Nanobody binding at a helix and loop surface of a DUF3775 protein

The chemical problem at this site is to cover a mixed surface with a single binder. The target, a DUF3775 domain-containing protein from Tateyamaria, presents aromatic and small aliphatic side chains alongside charges of both signs and exposed loop backbone. A nanobody has to bury the greasy parts while finding partners for the polar groups it takes away from water.

Target sequence: MELEIDRGILAQVVLMGRELDRAEPELRPVIERLGRDEQAELVAIMWIGRGAFDASDWAEARATAEAEATTPCADYVLGTPHFTDHIESGLDALGISIRDDEEALLR

Starting nanobody: QVQLQESGGGLVQAGGSLRLSCAASAALSGLDWIGWYRQAPGKERAAAAAAYRDGSTYAADSVKGRFTISRDNAKNTVYLQMNSLKPEDTAVYYCAAQRRLRWQGNYWGQGTQVTVSS

Folding the sequences together gives this model.
Amino acid sequence: MELEIDRGILAQVVLMGRELDRAEPELRPVIERLGRDEQAELVAIMWIGRGAFDASDWAEARATAEAEATTPCADYVLGTPHFTDHIESGLDALGISIRDDEEALLR
Amino acid sequence: QVQLQESGGGLVQAGGSLRLSCAASAALSGLDWIGWYRQAPGKERAAAAAAYRDGSTYAADSVKGRFTISRDNAKNTVYLQMNSLKPEDTAVYYCAAQRRLRWQGNYWGQGTQVTVSS
Repeated sequence: MELEIDRGILAQVVLMGRELDRAEPELRPVIERLGRDEQAELVAIMWIGRGAFDASDWAEARATAEAEATTPCADYVLGTPHFTDHIESGLDALGISIRDDEEALLR
Repeated sequence: QVQLQESGGGLVQAGGSLRLSCAASAALSGLDWIGWYRQAPGKERAAAAAAYRDGSTYAADSVKGRFTISRDNAKNTVYLQMNSLKPEDTAVYYCAAQRRLRWQGNYWGQGTQVTVSS
């Protein structure tokens, strides 16, 4: 499955999001620099991870995210409790691994 | 538009317990999650606990094992049971929620003060 959003960006969001109290000033621009399609994918992944859509309904989840955007993506995602676990669960359900990308960020 | 109203804050001694309530103006089934943020003096607002629509719950590491979130769907109310309270739990506690399948900003209550004396 091919995403518009880069797996390296997803790894950054997850790793930095686990340390949000310290990392938010650096993480917020990462999300803000994403294009509209990438932001919709991030939100759809999060929704799949929280159980709002099955992974088999990816196209619907993505389209709904695009249609329902009314606030900055960073505000929405970073304002969602447990968003890193939701993103990880959504990626697992979609069959997408970011392990190598996470390891690269940790060195 | 969802309105959130907190209650149950107050002064408590360390080691004590307190239960916060948050009444929502809309059915909880229309929310992806409802829960609690807290803002300690001099710190940024941070998530403390949340209840998700599917019945799962979240608690921040700093309160895990001590805080339990629960919901009463018939009353559109969520509760935060806070046990083994510590002075560092002193904060304004805000009820917060996100609407189901809406990419929208959080709804916020006005906050309730919890003060834990040593």

All structures here are computed models, and every outcome is a prediction drawn from them rather than a measurement. Residues are numbered sequentially along each chain, not by an antibody scheme.

In the starting model, the nanobody's CDR3 lies across the target's helical residues Val43, Trp47, Ala65 and Tyr76 and runs beside the loop bearing Thr70 and Thr71. The target's Pro81, in another loop, is surrounded by the binder's Trp33, Tyr37, Ala47, Ala50 and Tyr58. Each variant is made from, and compared with, the template, meaning the highest-ranked design at that point. All edits are in the nanobody.

1. R102Y replaces a CDR3 arginine that forms a salt bridge with the target's helical Glu68. Predicted affinity decreases, and the starting design remains the template. The variant has no reliable docked model, so the tyrosine's contacts are unknown. Loss of a positive charge beside the glutamate is a reasonable explanation.

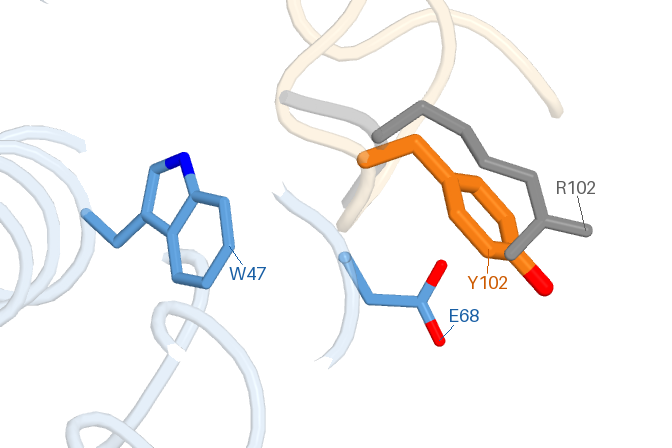
R102Y is shown with the target's Trp47 and Glu68, with the old side chain in gray, the new one in orange and target residues in blue. In every panel, a dashed line is a polar contact in that particular model; the description keeps to bonds found in a majority of the models.

2. D32G removes the side chain of Asp32 in CDR1, which lies against the target's Arg50 and forms a salt bridge with it. The variant ranks lower and is set aside. Its placement on the target is uncertain, but glycine cannot pair with arginine and may also loosen CDR1.

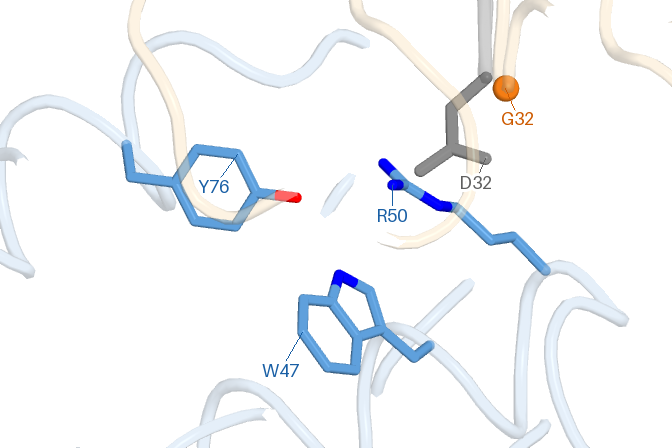
The D32G edit is shown with target residues Trp47, Arg50 and Tyr76.

3. N106S shortens Asn106 of CDR3, whose side chain hydrogen bonds to the backbone of the target's Gly79. This is predicted to be harmful, so asparagine stays. No dependable complex emerges. Serine can also form hydrogen bonds, but its hydroxyl probably falls short of where the amide reaches.

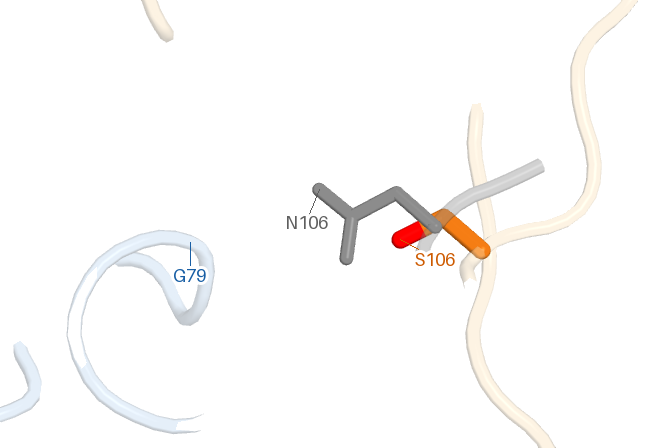
The N106S edit is shown beside the target's Gly79.

4. Y58H changes a CDR2 tyrosine that rests against the target's Pro81 and His82. Predicted affinity decreases and the template is unchanged. With no trustworthy binding geometry to inspect, I can only infer that the smaller, more polar imidazole covers these rings less well.

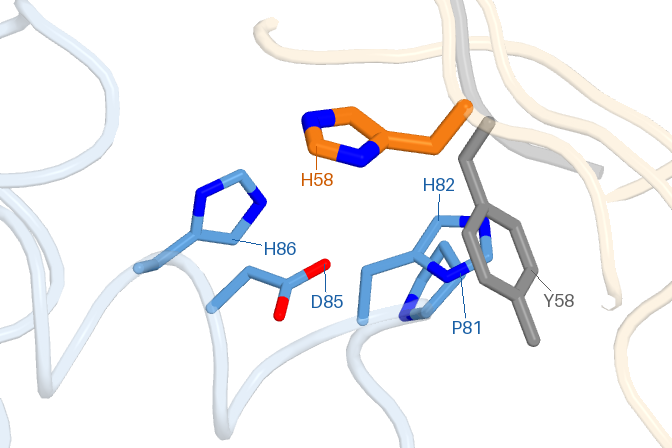
The Y58H edit is shown with target residues Pro81, His82, Asp85 and His86.

5. D32T+Y52N+Y58H+Q104Y alters all three CDRs. Asp32 pairs with the target's Arg50, and Tyr58 covers Pro81 and His82. Tyr52 in CDR2 leans on the target's His86 and hydrogen bonds to it and to the Pro81 backbone, while Gln104 in CDR3 only grazes Thr70, Thr71 and Tyr76. The combination ranks lower and is dropped. It yields no well-defined complex. Y58H is already unfavorable alone, and the contributions of the other edits cannot be separated.

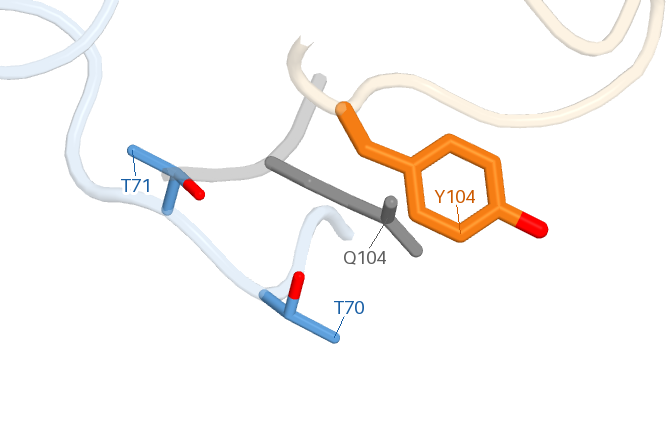
The Q104Y edit is shown with the target's Thr70 and Thr71.

6. N106F puts a phenyl ring in place of the amide that bonds to the target's Gly79 backbone. The edit is predicted to be harmful and is not kept. The model leaves the binding mode unresolved. Phenylalanine cannot supply that hydrogen bond, and its bulk may be awkward so near the target's main chain.

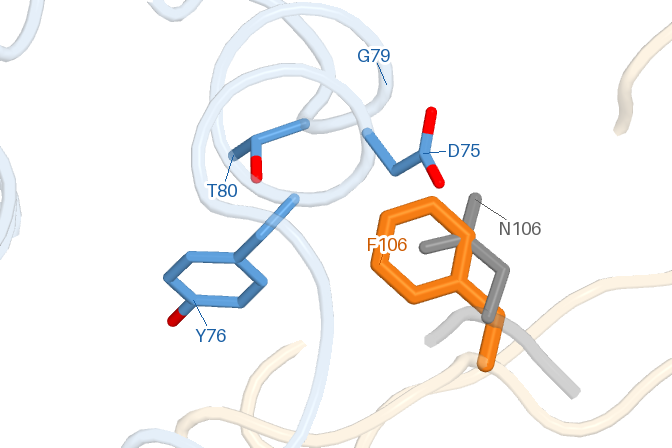
The N106F edit is shown with target residues Asp75, Tyr76, Gly79 and Thr80.

7. Y58N swaps the ring lying over the target's Pro81 and His82 for a short amide. It ranks lower, leaving the template as it is. Again the docking is uncertain. Taken with the histidine result, this suggests that position 58 needs a broad, largely nonpolar face.

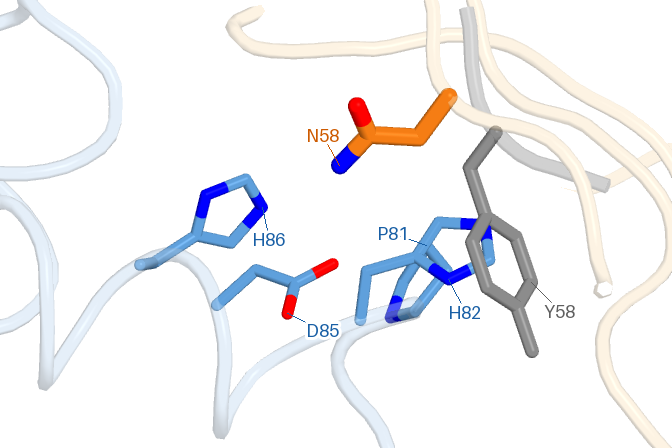
The Y58N edit is shown with target residues Pro81, His82, Asp85 and His86.

8. W103I replaces a CDR3 tryptophan with an extensive footprint, touching the target's Gln39, Ala40, Val43, Ala65, Glu68, Ala69, Thr71, Cys73 and Tyr76. Its main chain hydrogen bonds to Thr70, and its indole to the Thr71 backbone. Predicted affinity increases, and this variant becomes the template. Ile103 sits among the target's Val43, Trp47, Ala65, Ala69 and Tyr76, and its main chain now pairs with the backbone of both Thr70 and Thr71. Elsewhere, the binder's Tyr52 gains contact with Arg50, while its Arg102 loses the salt bridge to Glu68. The compact, branched side chain probably fits this hydrophobic pocket while letting CDR3 settle against the target loop, so touching more residues is not necessarily an advantage.

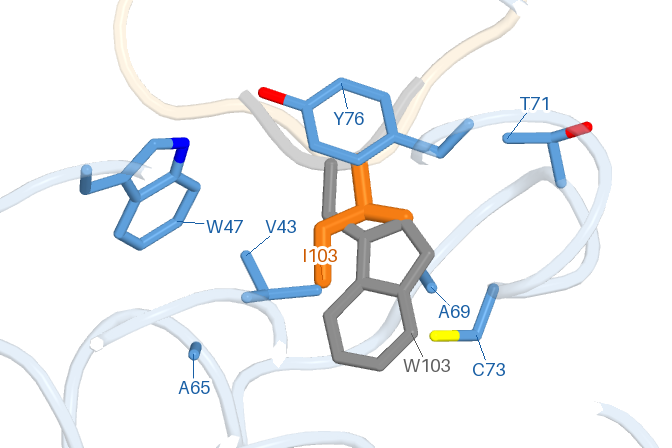
The W103I edit is shown with target residues Val43, Trp47, Ala65, Ala69, Thr71, Cys73 and Tyr76.

9. W33L+Y52H+Y58Q+I103Y changes both ends of the interface. Trp33 in CDR1 touches the target's Pro81; Tyr52 contacts Arg50 and His86 and retains its hydrogen bonds; Tyr58 now lies against His82 and His86; and Ile103 fills the hydrophobic pocket. Predicted affinity decreases sharply, so the W103I template stands. No credible complex is obtained. Weaker aromatic cover around the Pro81 loop and renewed bulk in the pocket could both contribute, but neither is isolated.

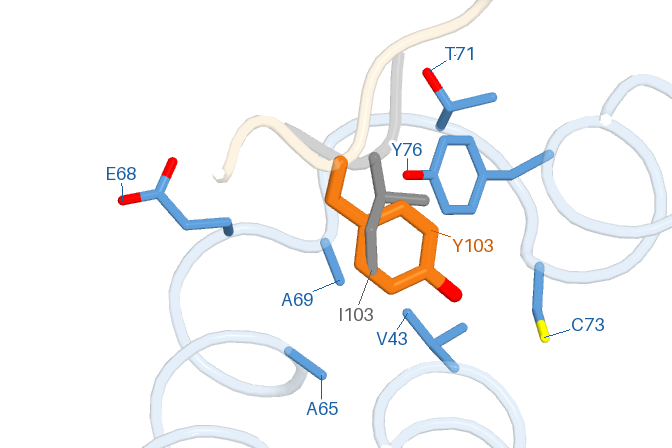
The I103Y edit is shown with target residues Val43, Ala65, Glu68, Ala69, Thr71, Cys73 and Tyr76.

10. N106Y substitutes tyrosine for the asparagine, which still bonds to the target's Gly79 backbone. The variant ranks far lower and is discarded. It cannot be placed reliably on the target. Tyrosine does have a hydrogen bond donor, but at the far end of a rigid ring, presumably in the wrong position to stand in for the amide.

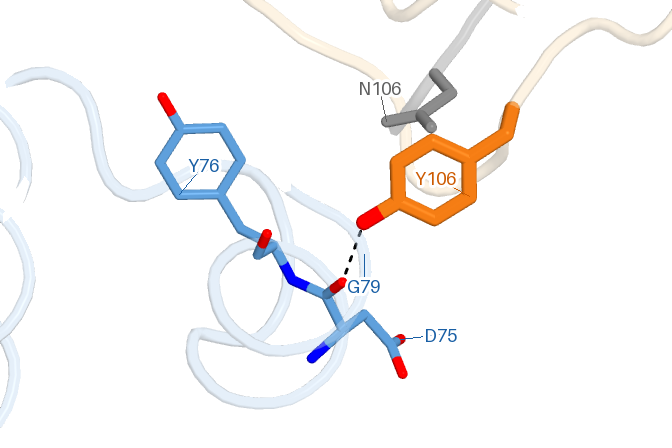
The N106Y edit is shown with target residues Asp75, Tyr76 and Gly79.

11. Y52F removes the hydroxyl from Tyr52, which touches the target's Arg50 and His86 and hydrogen bonds to His86 and the Pro81 backbone. The edit is predicted to be helpful and joins W103I in the template. Phe52 gives up those hydrogen bonds and the Arg50 contact, and nestles against Pro81, His82 and His86. The binder's Trp33 also picks up the target's Thr80, and Ile103 picks up Glu68. A buried hydroxyl has to repay the cost of leaving water, and this one may not have done so; without it, the ring appears free to sit closer to the loop.

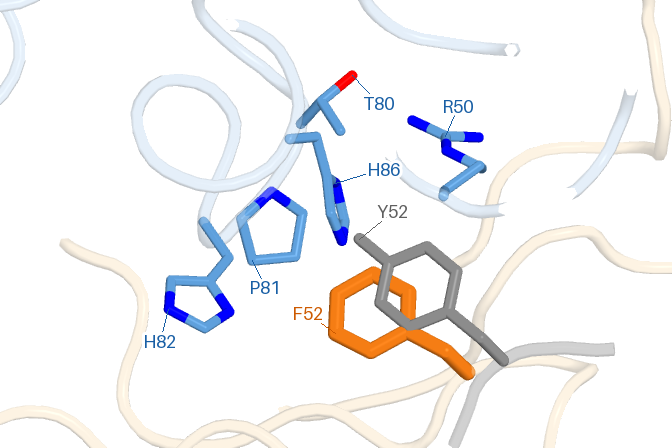
The Y52F edit is shown with target residues Arg50, Thr80, Pro81, His82 and His86.

12. D32P+R102Y+Q104R+N106T replaces the partners of the target's Arg50 and Gly79, Asp32 and Asn106. It also changes Arg102, now only brushing Trp47, Glu68 and Tyr76, and Gln104, at the fringe of Thr70, Thr71 and Tyr76. Predicted affinity decreases steeply, and none of these edits is retained. The bound arrangement is undetermined. Positions 32, 102 and 106 have each been sensitive to single edits, so there are several possible causes and no separate verdict on Q104R.

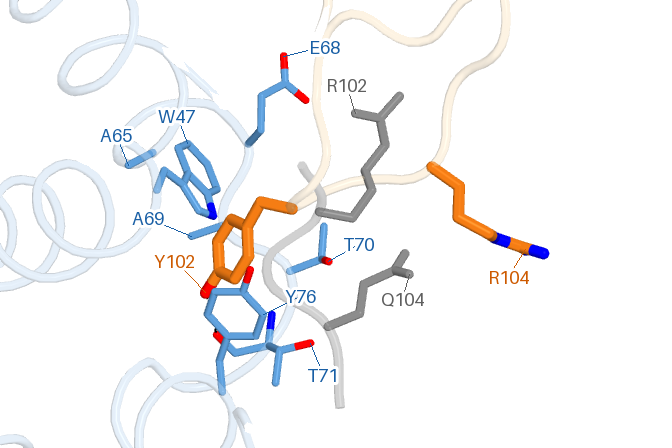
The R102Y and Q104R edits are shown with target residues Trp47, Ala65, Glu68, Ala69, Thr70, Thr71 and Tyr76.

13. Q98Y replaces a CDR3 glutamine that lies along the target's Tyr76 and hydrogen bonds to its backbone and to Thr80. This is predicted to be very harmful, and glutamine stays. The modeling finds no convincing way to dock the variant. A slim, flexible amide can bridge these polar groups, whereas a tyrosine ring likely crowds the space without reproducing the bonds.

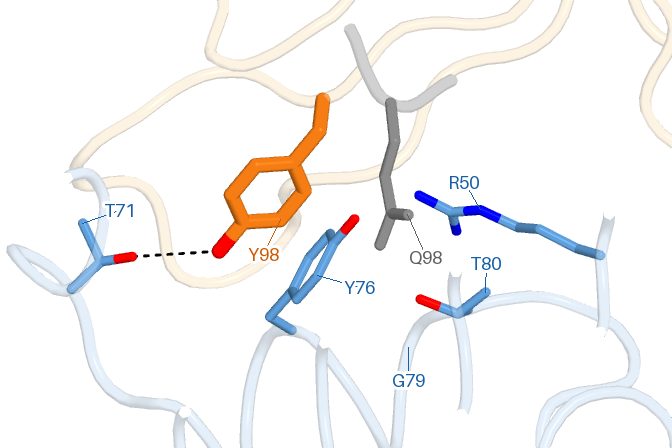
The Q98Y edit is shown with target residues Arg50, Thr71, Tyr76, Gly79 and Thr80.

14. D54N neutralizes a CDR2 aspartate that has only marginal contact with the target's Arg50. The variant ranks higher and takes over as the template. Asn54 forms a hydrogen bond to the Arg50 backbone. An aspartate near arginine might seem the natural pairing, but the useful partner here is probably the backbone carbonyl, to which an amide can donate and a carboxylate cannot.

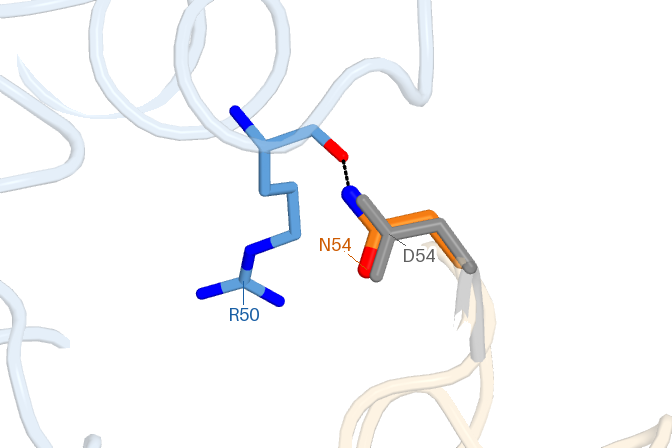
The D54N edit is shown beside the target's Arg50.

15. N106S is tried on this newer template, where Asn106 keeps its hydrogen bond to the target's Gly79 backbone. Predicted affinity decreases, and the edit is not adopted. This time the complex can be inspected, and Ser106 makes no persistent contact with the target. That supports the idea that serine is too short.

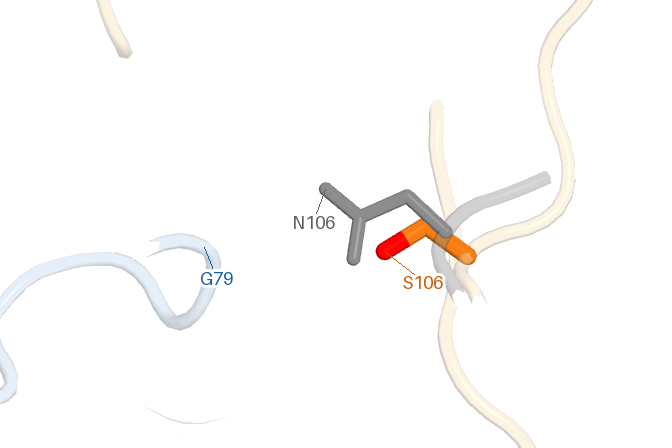
The N106S edit on the newer template is shown with the target's Gly79.

16. R102N exchanges Arg102, which at this stage just skims the target's Trp47 and Tyr76, for a short neutral residue. The variant ranks much lower, so the template keeps arginine. There is no reliable model of the complex, and the arginine's sparse contacts do not explain so large a loss. Its charge may matter even without a steady salt bridge, since the target is acidic and the neutral tyrosine is also unfavorable here.

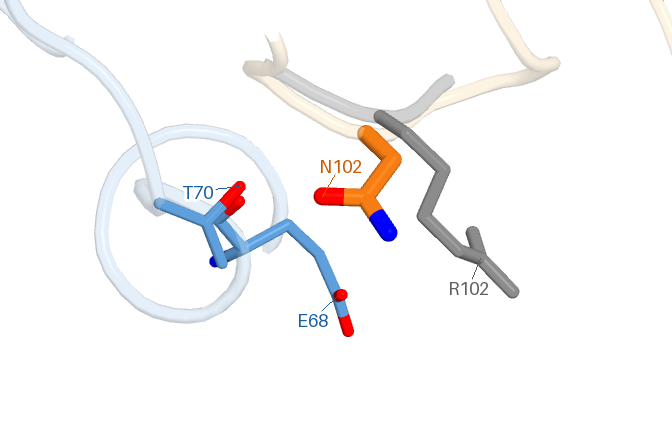
The R102N edit is shown with the target's Glu68 and Thr70.

17. G30D+R99I+R102K+G105P combines one edit in CDR1 with three in CDR3. Gly30 and Arg99 have no lasting target contacts, Arg102 lightly touches the target's Trp47 and Tyr76, and Gly105 is just within reach of Thr71. Predicted affinity increases, and the set enters the template. Lys102 forms a salt bridge with the target's Glu68 and Pro105 rests against Thr71, while Asp30 and Ile99 remain out of steady contact. The restored ion pair and a CDR3 stiffened by proline are plausible reasons, but no single edit can be credited.

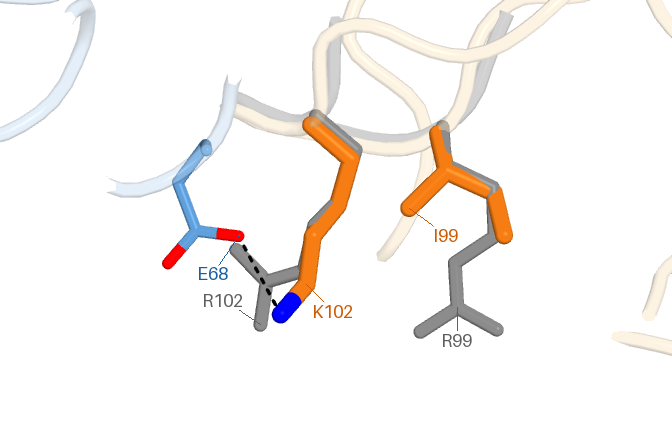
The R102K and R99I edits are shown with the target's Glu68.

This last template is the best design of the run. It carries G30D+Y52F+D54N+R99I+R102K+W103I+G105P, ranks far higher than the starting nanobody, and has a confidently modeled interface.

Final nanobody: QVQLQESGGGLVQAGGSLRLSCAASAALSDLDWIGWYRQAPGKERAAAAAAFRNGSTYAADSVKGRFTISRDNAKNTVYLQMNSLKPEDTAVYYCAAQIRLKIQPNYWGQGTQVTVSS

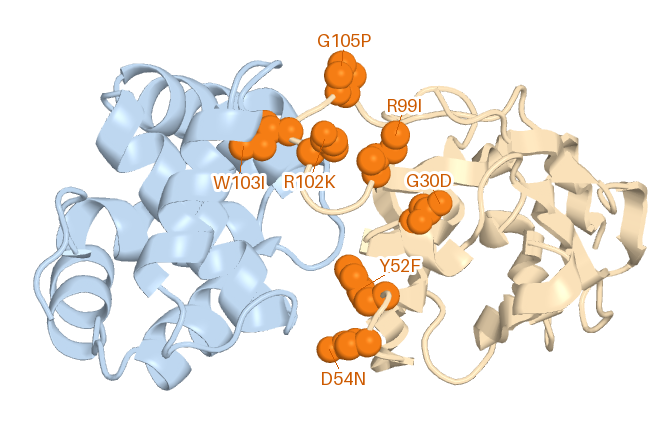
The whole final complex is shown with the target in pale blue, the binder in pale orange and the side chains that differ from the start as orange spheres.

For this target, the predictions favor two hydrophobic anchors. One is a compact aliphatic residue at binder position 103, where isoleucine enters the pocket lined by the target's Val43, Trp47, Ala65, Ala69 and Tyr76 and pairs its main chain with Thr70 and Thr71. Beside it, the binder's Leu101 covers the target's Trp47 and Phe53. The other is an aromatic enclosure for the target's Pro81, His82 and His86, built from the binder's Trp33, Tyr37, Phe52 and Tyr58. Phenylalanine is preferred to tyrosine at 52, while Trp33, Tyr37 and Leu101 are never tested individually.

Around these anchors, the models favor polar groups of the appropriate length and charge. The binder's Gln98, Asn106 and Asn54 supply amides to the target backbone at Tyr76, Gly79 and Arg50, respectively. Its Asp32 pairs with the target's Arg50, and a positive side chain at 102 faces Glu68. Proline at 105 and the edits at 30 and 99 are supported only as a group with Lys102. The changes predicted to be worth avoiding are loss of charge at 32 or 102, aromatic rings at 98 or 106, a shorter side chain at 106, smaller polar residues at 58, and a return to tryptophan at 103.